User: How does a nanobody grip a helical surface where tyrosines and greasy side chains lie among charged and polar ones? The target is a DUF4365 domain-containing protein.

Target sequence: MENKSCFHWIVRNNFDDADFWLVNKGSLKDLGNPVKQFQPYYTGLKCPVLILPEYGYYLCVYFQQIGVWRKYAIGATNYQSLRITDIRRIFNELSQQHSMQYNGGINVKITY

Starting nanobody: QVQLQESGGGLVQAGGSLRLSCAASGTTSNFLFMGWYRQAPGKERELVASIFYRAGPFYADSVKGRFTISRDNAKNTVYLQMNSLKPEDTAVYYCAVLQVVSVESGSFKSYWGQGTQVTVSS

Here is the predicted structure of the unmutated complex.
């Protein structure tokens, strides 16, 4: 039973109802960048109920800037891709964590 | 290891202003979240203002229009300008930052300052 959970990210291709989409083809520097225009081939993300789409968007900008997607890139030097299964695995882990909570619509769990 | 040093708290009359500073040391400008929380006696700690990476700032409804959060990336410092202070703003104010340790395990690390007292007399 799917409940629109406070922590559950939805990850799909051909997902025109997503909050934003990740670039999953092209040069390494572009992989994982979030965009606000639907493309059937891009991987769409819908944020959990407690995370505002704007914050989800900038979380993904942050992930791209710190190099999260580089080790998942596959293909030739000039044309690389990210598999949806790798993207889904990252966000499934986030869905199971209690540390990404509401702060301005998202609470941040503070641990030592 | 990141260390946070808060400053700028004190005693001020209602209607006055204070500027809090939080300087981060121990390296890194890759914080996902930087924010100010406060805790008054007998109350839970509450988020006052924050910067979530490159998103626009967030403010609690009780401080909108009176408080402004900003940062100086070159100094790894976040500021809270507090204007039109009210006795209800009396609290210990804490700076907090959040850093991503491992995306694969969803592991994030938070760092907190020691807190700085703000007292607003009527």
């Amino acid at each position: 039973m799917e409940n629109k959970s406070c922590f559950h990210w939805i990850v799909r291709n051909n997902f025109d109802d997503a909050d934003f989409w990740l670039v999953n083809k092209g040069s390494l520097k572009d992989l994982g960048n979030p965009v606000k225009q639907f493309q059937p081939y891009y991987t769409g993300l819908k944020c959990p109920v407690l995370i505002l789409p704007e914050y989800g968007y900038y979380l993904c900008v942050y992930f791209q800037q710190i190099g999260v997607w580089r080790k998942y890139a596959i293909g030739a030097t000039n044309y690389q891709s990210l598999r949806i299964t790798d993207i889904r695995r990252i966000f499934n882990e986030l869905s199971q964590q209690h540390s990404m909570q509401y702060n301005g619509g998202i609470n941040v769990k503070i641990t030592y | 290891q990141v260390q946070l040093q808060e400053s700028g708290g004190g005693l001020v009359q209602a209607g006055g202003s204070l500027r809090l500073s939080c300087a981060a040391s121990g390296t890194t400008s890759n914080f996902l979240f930087m924010g100010w929380y406060r805790q008054a006696p007998g109350k839970e700690r509450e988020l006052v203002a924050s910067i979530f990476y490159r998103a626009g700032p967030f403010y609690a409804d009780s401080v909108k229009g009176r408080f402004t959060i900003s940062r100086d990336n070159a100094k790894n410092t976040v500021y809270l300008q507090m204007n039109s202070l009210k006795p209800e703003d009396t609290a210990v104010y804490y700076c907090a930052v959040l850093q991503v340790v491992s995306v694969e395990s969803g592991s994030f690390k938070s760092y907190w300052g020691q807190g700085t007292q703000v007292t607003v007399s009527s």

Reply: It has to cover the nonpolar patches without stranding polar groups away from water. All structures and outcomes here are computed predictions, not laboratory measurements. Numbering runs sequentially along each chain, not by an antibody scheme. Each trial makes replacements in the best binder so far, the parent.

User: Binder Ala55, in CDR2, rests against target Glu54, Tyr55 and Tyr58. Would the Ala55 to Gly variant bind more weakly than the parent, or more strongly?

Reply: Much more weakly, by prediction, so alanine stays. No reliable binding pose emerges. Losing the methyl group and freeing the backbone may unsettle this particular version of the loop.

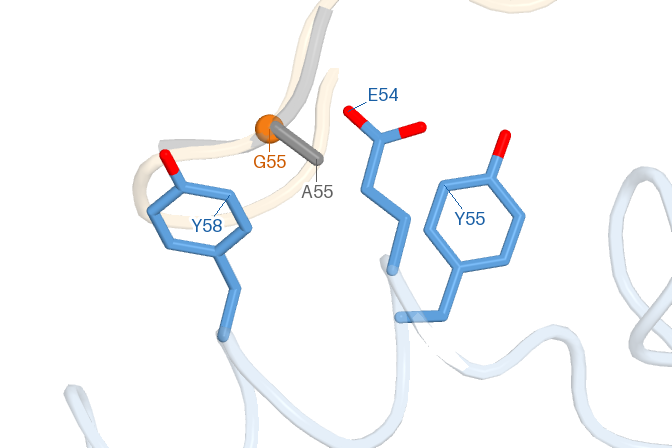
Ala55 to Gly laid onto the parent's pose, with the old side chain gray, the replacement orange, and target Glu54, Tyr55 and Tyr58 blue. These views use one predicted model apiece and draw its polar contacts as dashes; the text counts only contacts that most of the models share.

User: Binder Gly56 only grazes target Glu54 and Tyr55. Tighter or looser binding after Gly56 to Pro?

Reply: Tighter, as modelled, and this becomes the parent. Proline lies against target Glu54 and Tyr58, while binder Ala55 lets go of that glutamate. The ring probably adds contact surface and steadies the loop.

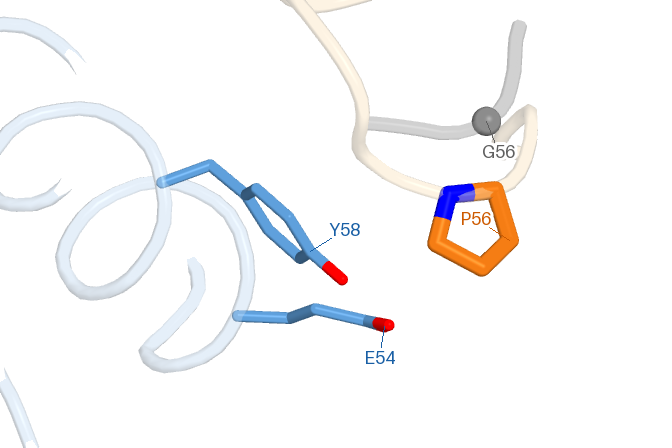
Gly56 to Pro beside target Glu54 and Tyr58.

User: Binder Tyr53 contacts target Val61 and Tyr62 and hydrogen-bonds to Gln65, while binder Ala55 and Pro56 share target Tyr58. Assess whether Tyr53 to Phe, Ala55 to Gly and Pro56 to Ile together damage binding.

Reply: They do; predicted binding suffers badly, with no convincing pose. Losing the hydroxyl or loosening the loop could be responsible, but the effects can't be separated.

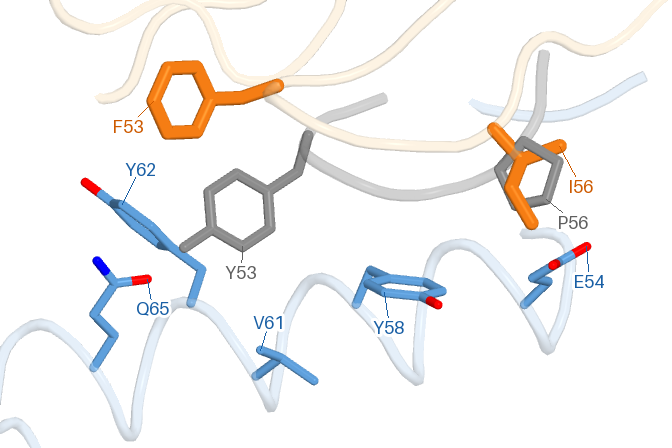
Tyr53 to Phe and Pro56 to Ile laid onto the parent's pose, near target Tyr58, Tyr62 and Gln65.

User: Binder Phe33, in CDR1, touches target Tyr55 and Ile110, and binder Gly106, in CDR3, skims target Leu94 and Gln97. What is your verdict on Phe33 to Trp with Gly106 to Leu: a help, a hindrance, or neither?

Reply: A help to predicted binding, and both carry forward. In a shifted pose, Trp33 meets target Tyr55, Gly104 and Gly105. Leu106 settles against target Phe63, Val68 and Ile90, and its backbone hydrogen-bonds to target Gln97. Binder Val103 gives up target Phe63 and Val68, and binder Glu104 loses its salt bridge to target Lys71. Burying leucine plausibly outweighs those losses, though neither replacement is tested alone.

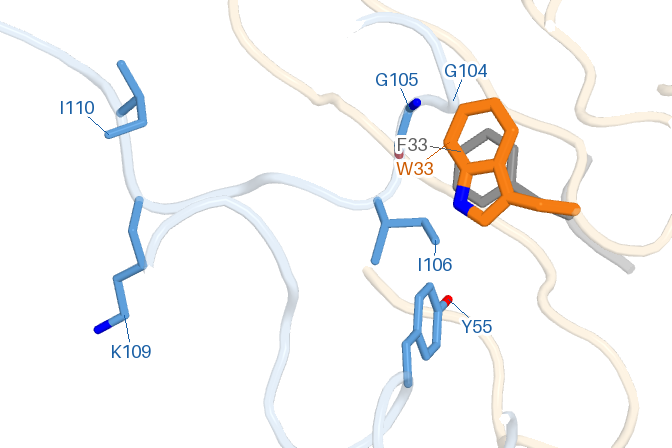
Phe33 to Trp among target Tyr55, Gly104, Gly105 and Ile110.

User: Binder Trp33 now lies on target Tyr55 and those glycines, and binder Tyr53 still meets target Val61, Tyr62 and Gln65. Does Trp33 to Val with Tyr53 to Lys push affinity up or down?

Reply: Far down, in the prediction, and the binder finds no dependable placement. Two broad rings disappear at once, and a short valine and a charged lysine probably can't cover the same surface.

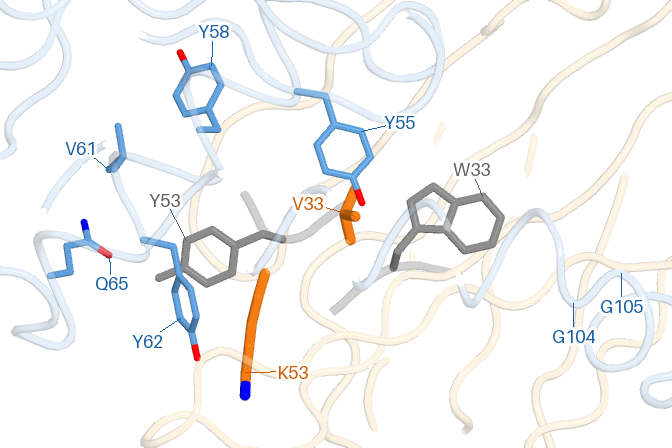
Trp33 to Val and Tyr53 to Lys, with target Tyr55, Val61, Tyr62 and Gln65.

User: Binder Phe52 sits against target Tyr55, Tyr58 and Leu59, while binder Ser107 hardly reaches target Gln97. Does Phe52 to Ile with Ser107 to Leu favor binding or disfavor it?

Reply: It disfavors modelled binding. The pose moves, and Ile52 keeps both tyrosines but loses target Leu59, while Leu107 gains nothing substantial. Isoleucine's branching near the backbone may fit poorly, or the new leucine may be left exposed.

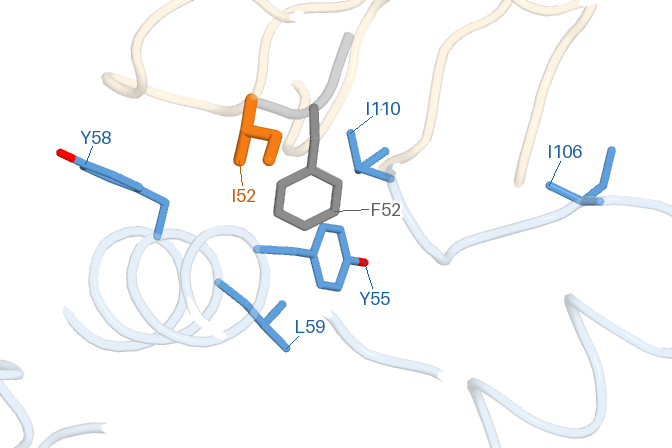
Phe52 to Ile near target Tyr55, Tyr58 and Leu59.

User: Binder Leu32 leans on target Tyr62, and binder Ala55 on target Tyr55 and Tyr58. Would Leu32 to Phe with Ala55 to Arg bind more weakly than the parent, or more strongly?

Reply: Much more weakly, the prediction says, with no trustworthy pose. Both side chains grow, so crowding against the target's tyrosines is a reasonable guess.

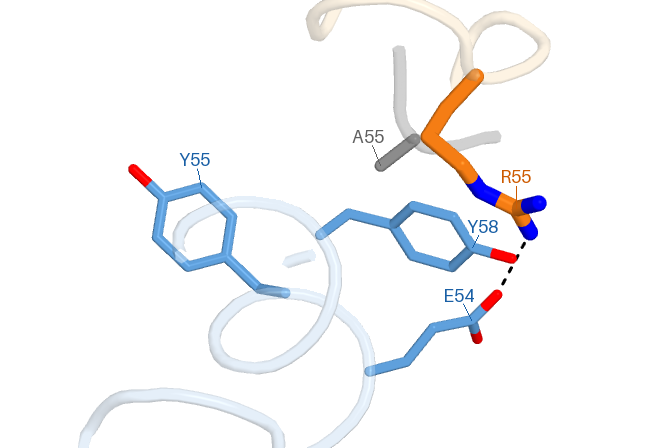
Ala55 to Arg beside target Glu54, Tyr55 and Tyr58.

User: Take binder Leu32 alone, still on target Tyr62. Tighter or looser after Leu32 to Met?

Reply: Looser, as computed. Methionine keeps that contact, and binder Glu104 regains its salt bridge, but binder Trp33 and Ser50 lose their hold on target Tyr55. Flexible methionine may brace this region less well than branched leucine.

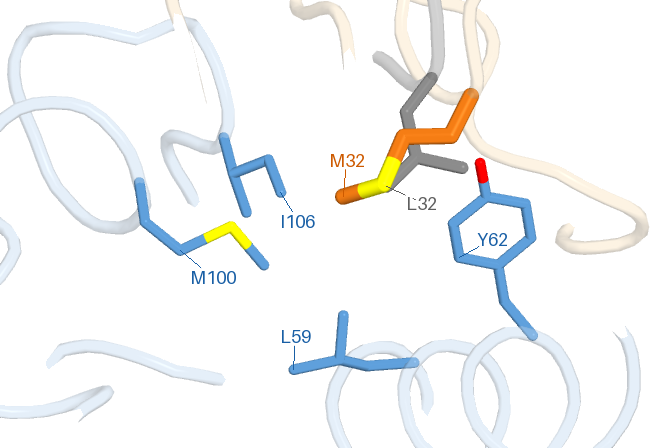
Leu32 to Met with target Leu59, Tyr62, Met100 and Ile106.

User: Binder Arg54 and Pro56 touch target Tyr58, the arginine also hydrogen-bonding to Gln65, and binder Leu106 covers target Phe63, Val68 and Ile90. Assess whether Arg54 to Gln, Pro56 to Lys and Leu106 to Tyr damage binding.

Reply: They do; predicted binding suffers. In an altered pose, Gln54 keeps target Tyr58 but lacks the hydrogen bond, and Lys56 trades that ring for a backbone hydrogen bond to target Glu54. Tyr106 reaches target Phe63, Ile90, Glu93 and Leu94 but misses Val68. Lost proline rigidity or the tyrosine's bulk could each contribute.

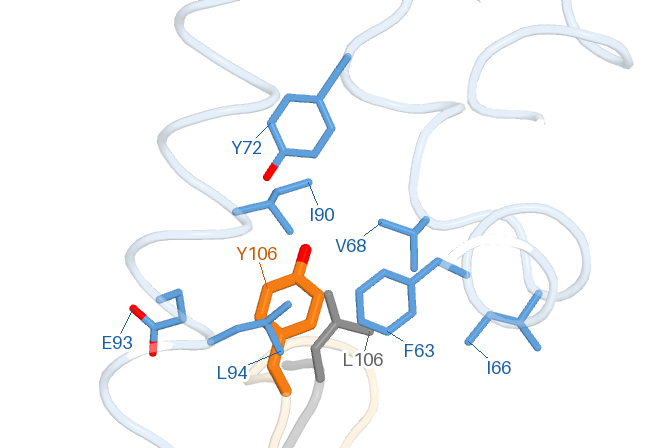
Leu106 to Tyr among target Phe63, Val68, Ile90, Glu93 and Leu94.

User: Binder Phe52 contacts target Tyr55, Tyr58 and Leu59, and binder Val100 just brushes target Tyr62. Is Phe52 to Tyr with Val100 to Leu a help, a hindrance, or neither?

Reply: A hindrance to predicted binding. The pose shifts, yet Tyr52 keeps all three partners, and Leu100 meets target Tyr62 and Ile66, with a backbone hydrogen bond to the former. Burying the new hydroxyl might be costly, but the contacts don't clearly explain the result.

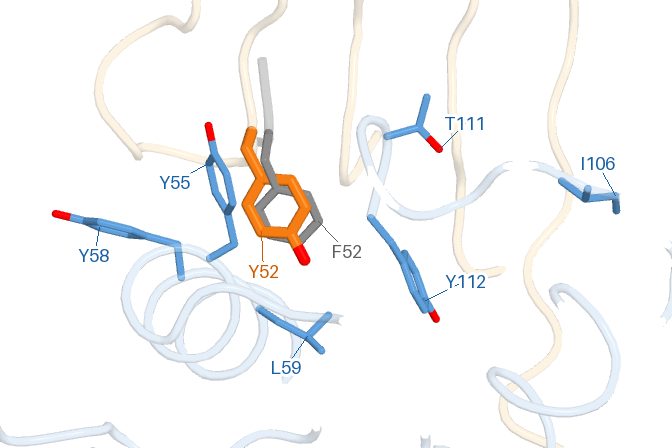
Phe52 to Tyr near target Tyr55, Tyr58 and Leu59.

User: Binder Tyr53 meets target Val61, Tyr62 and Gln65, and binder Pro56 meets target Tyr58. Binder Phe108 lies on target Leu94 and Met100, with backbone hydrogen bonds to Gln97 and Ser99. Do Tyr53 to Trp, Pro56 to His and Phe108 to Asp push affinity up or down?

Reply: Sharply down, by prediction, leaving no credible pose. Aspartate would put a charge against nonpolar side chains, a likely penalty, although either CDR2 replacement could also hurt.

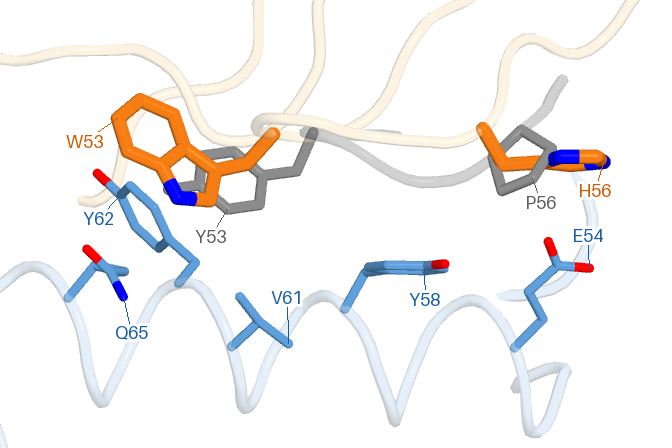
Tyr53 to Trp and Pro56 to His, with target Glu54, Tyr58, Tyr62 and Gln65.

User: Binder Phe52 and Ala55 share target Tyr55 and Tyr58, the phenylalanine also reaching Leu59, and binder Leu98 touches target Met100. Do Phe52 to Leu, Ala55 to Gly and Leu98 to Tyr favor binding or disfavor it?

Reply: They favor predicted binding, and all three enter the parent. Leu52 holds both tyrosines, while Gly55 only grazes target Tyr58 and Tyr98 only grazes target Tyr55. The binder repositions, its Asn30 backbone bonding to target Tyr62 and its Leu32 reaching target Leu59, while its Trp33 and Serine 50 leave target Tyr55.

Similar shifts accompany some losing trials, so these contacts don't explain the gain. Gly55, so costly alone in the starting design, is tolerated here, perhaps because binder Pro56 now restrains the loop.

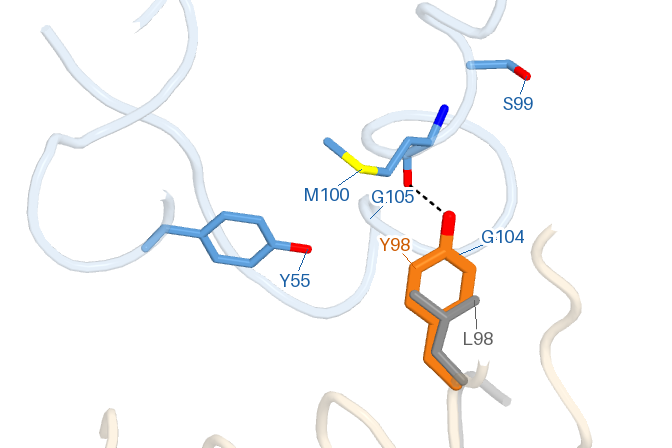
Leu98 to Tyr, with the old binder laid onto the new pose, near target Tyr55 and Met100.

User: Binder Leu52 rests on target Tyr55 and Tyr58, and binder Phe58 scarcely meets target Lys109. Would Leu52 to Phe with Phe58 to Pro bind more weakly or more strongly?

Reply: Far more weakly, as modelled, without a reliable pose. Earlier parents accommodate Phe52, so suspicion falls on proline, which removes a backbone hydrogen-bond donor and may distort the strand leaving CDR2.

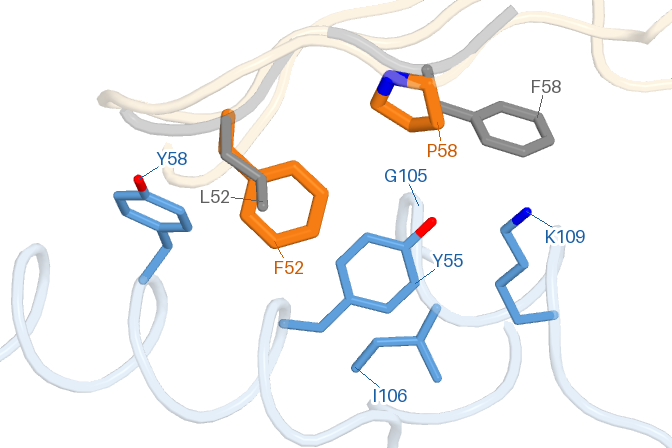
Leu52 to Phe and Phe58 to Pro, with target Tyr55, Tyr58 and Lys109.

User: Binder Val103 nestles against target Ile66 and Val68. Tighter or looser after Val103 to Glu?

Reply: Looser, in the prediction. Glutamate makes no lasting target contact, and binder Leu106 loses target Glu93. The carboxylate probably prefers water to this greasy patch.

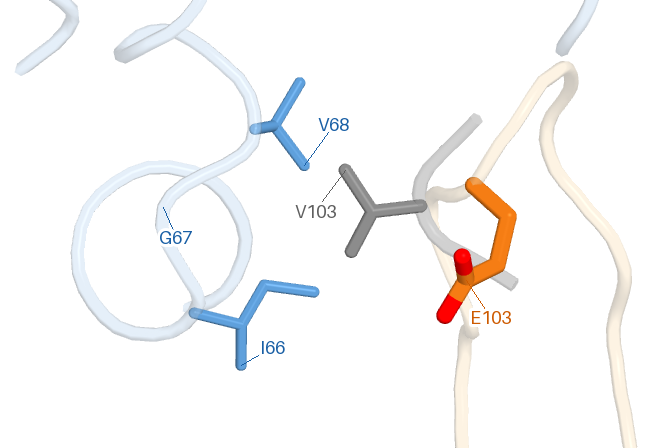
Val103 to Glu beside target Ile66, Gly67 and Val68.

User: Binder Phe58 still only skims target Lys109. Assess whether Phe58 to Tyr damages binding.

Reply: It doesn't; predicted binding is about the same, and the parent stays. Tyrosine reaches target Thr111 and Tyr112, but these contacts at the chain's end apparently add little.

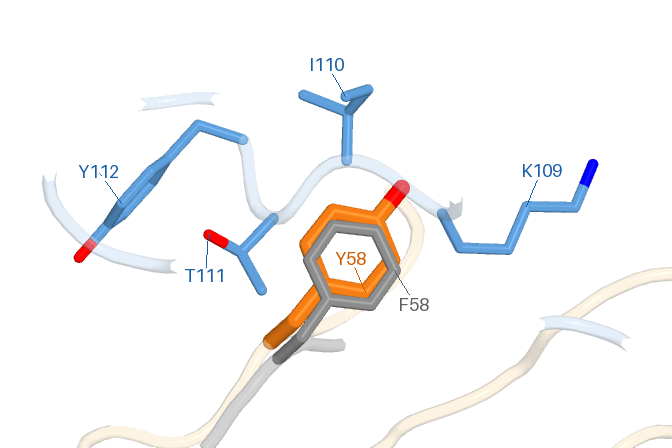
Phe58 to Tyr with target Lys109, Thr111 and Tyr112.

User: Binder Leu52 touches target Tyr55 and Tyr58, while binder Phe58 and Ser107 brush target Lys109 and Gln97, respectively. Your verdict on Leu52 to Phe, Phe58 to Pro and Ser107 to Glu: help, hindrance, or neither?

Reply: A large hindrance to computed binding. The pose changes, Phe52 and Pro58 both meet target Tyr55, and Glu107 has no stable partner. Binder positions 52 and 56 both lose target Tyr58. The new proline may again distort CDR2, though it is never tested alone.

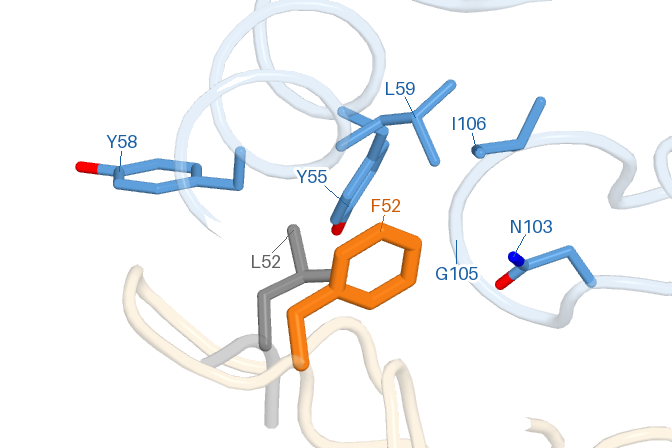
Leu52 to Phe near target Tyr55, Tyr58 and Leu59.

User: Which design comes out best, and what does this target want?

Reply: The best carries Phe33 to Trp, Phe52 to Leu, Ala55 to Gly, Gly56 to Pro, Leu98 to Tyr and Gly106 to Leu. It is predicted to bind far better than the start, with a confidently modelled interface.

Final sequence: QVQLQESGGGLVQAGGSLRLSCAASGTTSNFLWMGWYRQAPGKERELVASILYRGPPFYADSVKGRFTISRDNAKNTVYLQMNSLKPEDTAVYYCAVYQVVSVESLSFKSYWGQGTQVTVSS

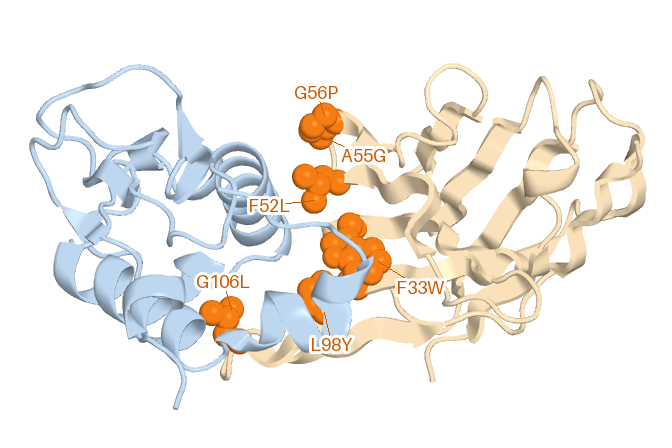
The whole final complex, with the target pale blue, the binder pale orange, and side chains that differ from the start as orange spheres.

The predictions favor nonpolar cover along the target's tyrosine-rich helix. Binder Leu52 and a rigid Pro56 share target Tyr58, an aromatic Tyr53 spans target Val61, Tyr62 and Gln65, and a branched Leu32 meets target Leu59 and Tyr62.

In CDR3, they favor valines at 100 and 103 against target Ile66, and the larger hydrophobic Leu106 and Phe108 against target Phe63 and Leu94. Backbone hydrogen bonds tie binder positions 30 and 100 to target Tyr62, and 105 and 106 to target Gln97.

Single replacements argue against methionine at binder position 32 and glutamate at 103, while glycine at 55 depends on its context. Combined trials suggest, less firmly, avoiding proline at 58, charge at 53, 55 or 108, and the loss of Pro56.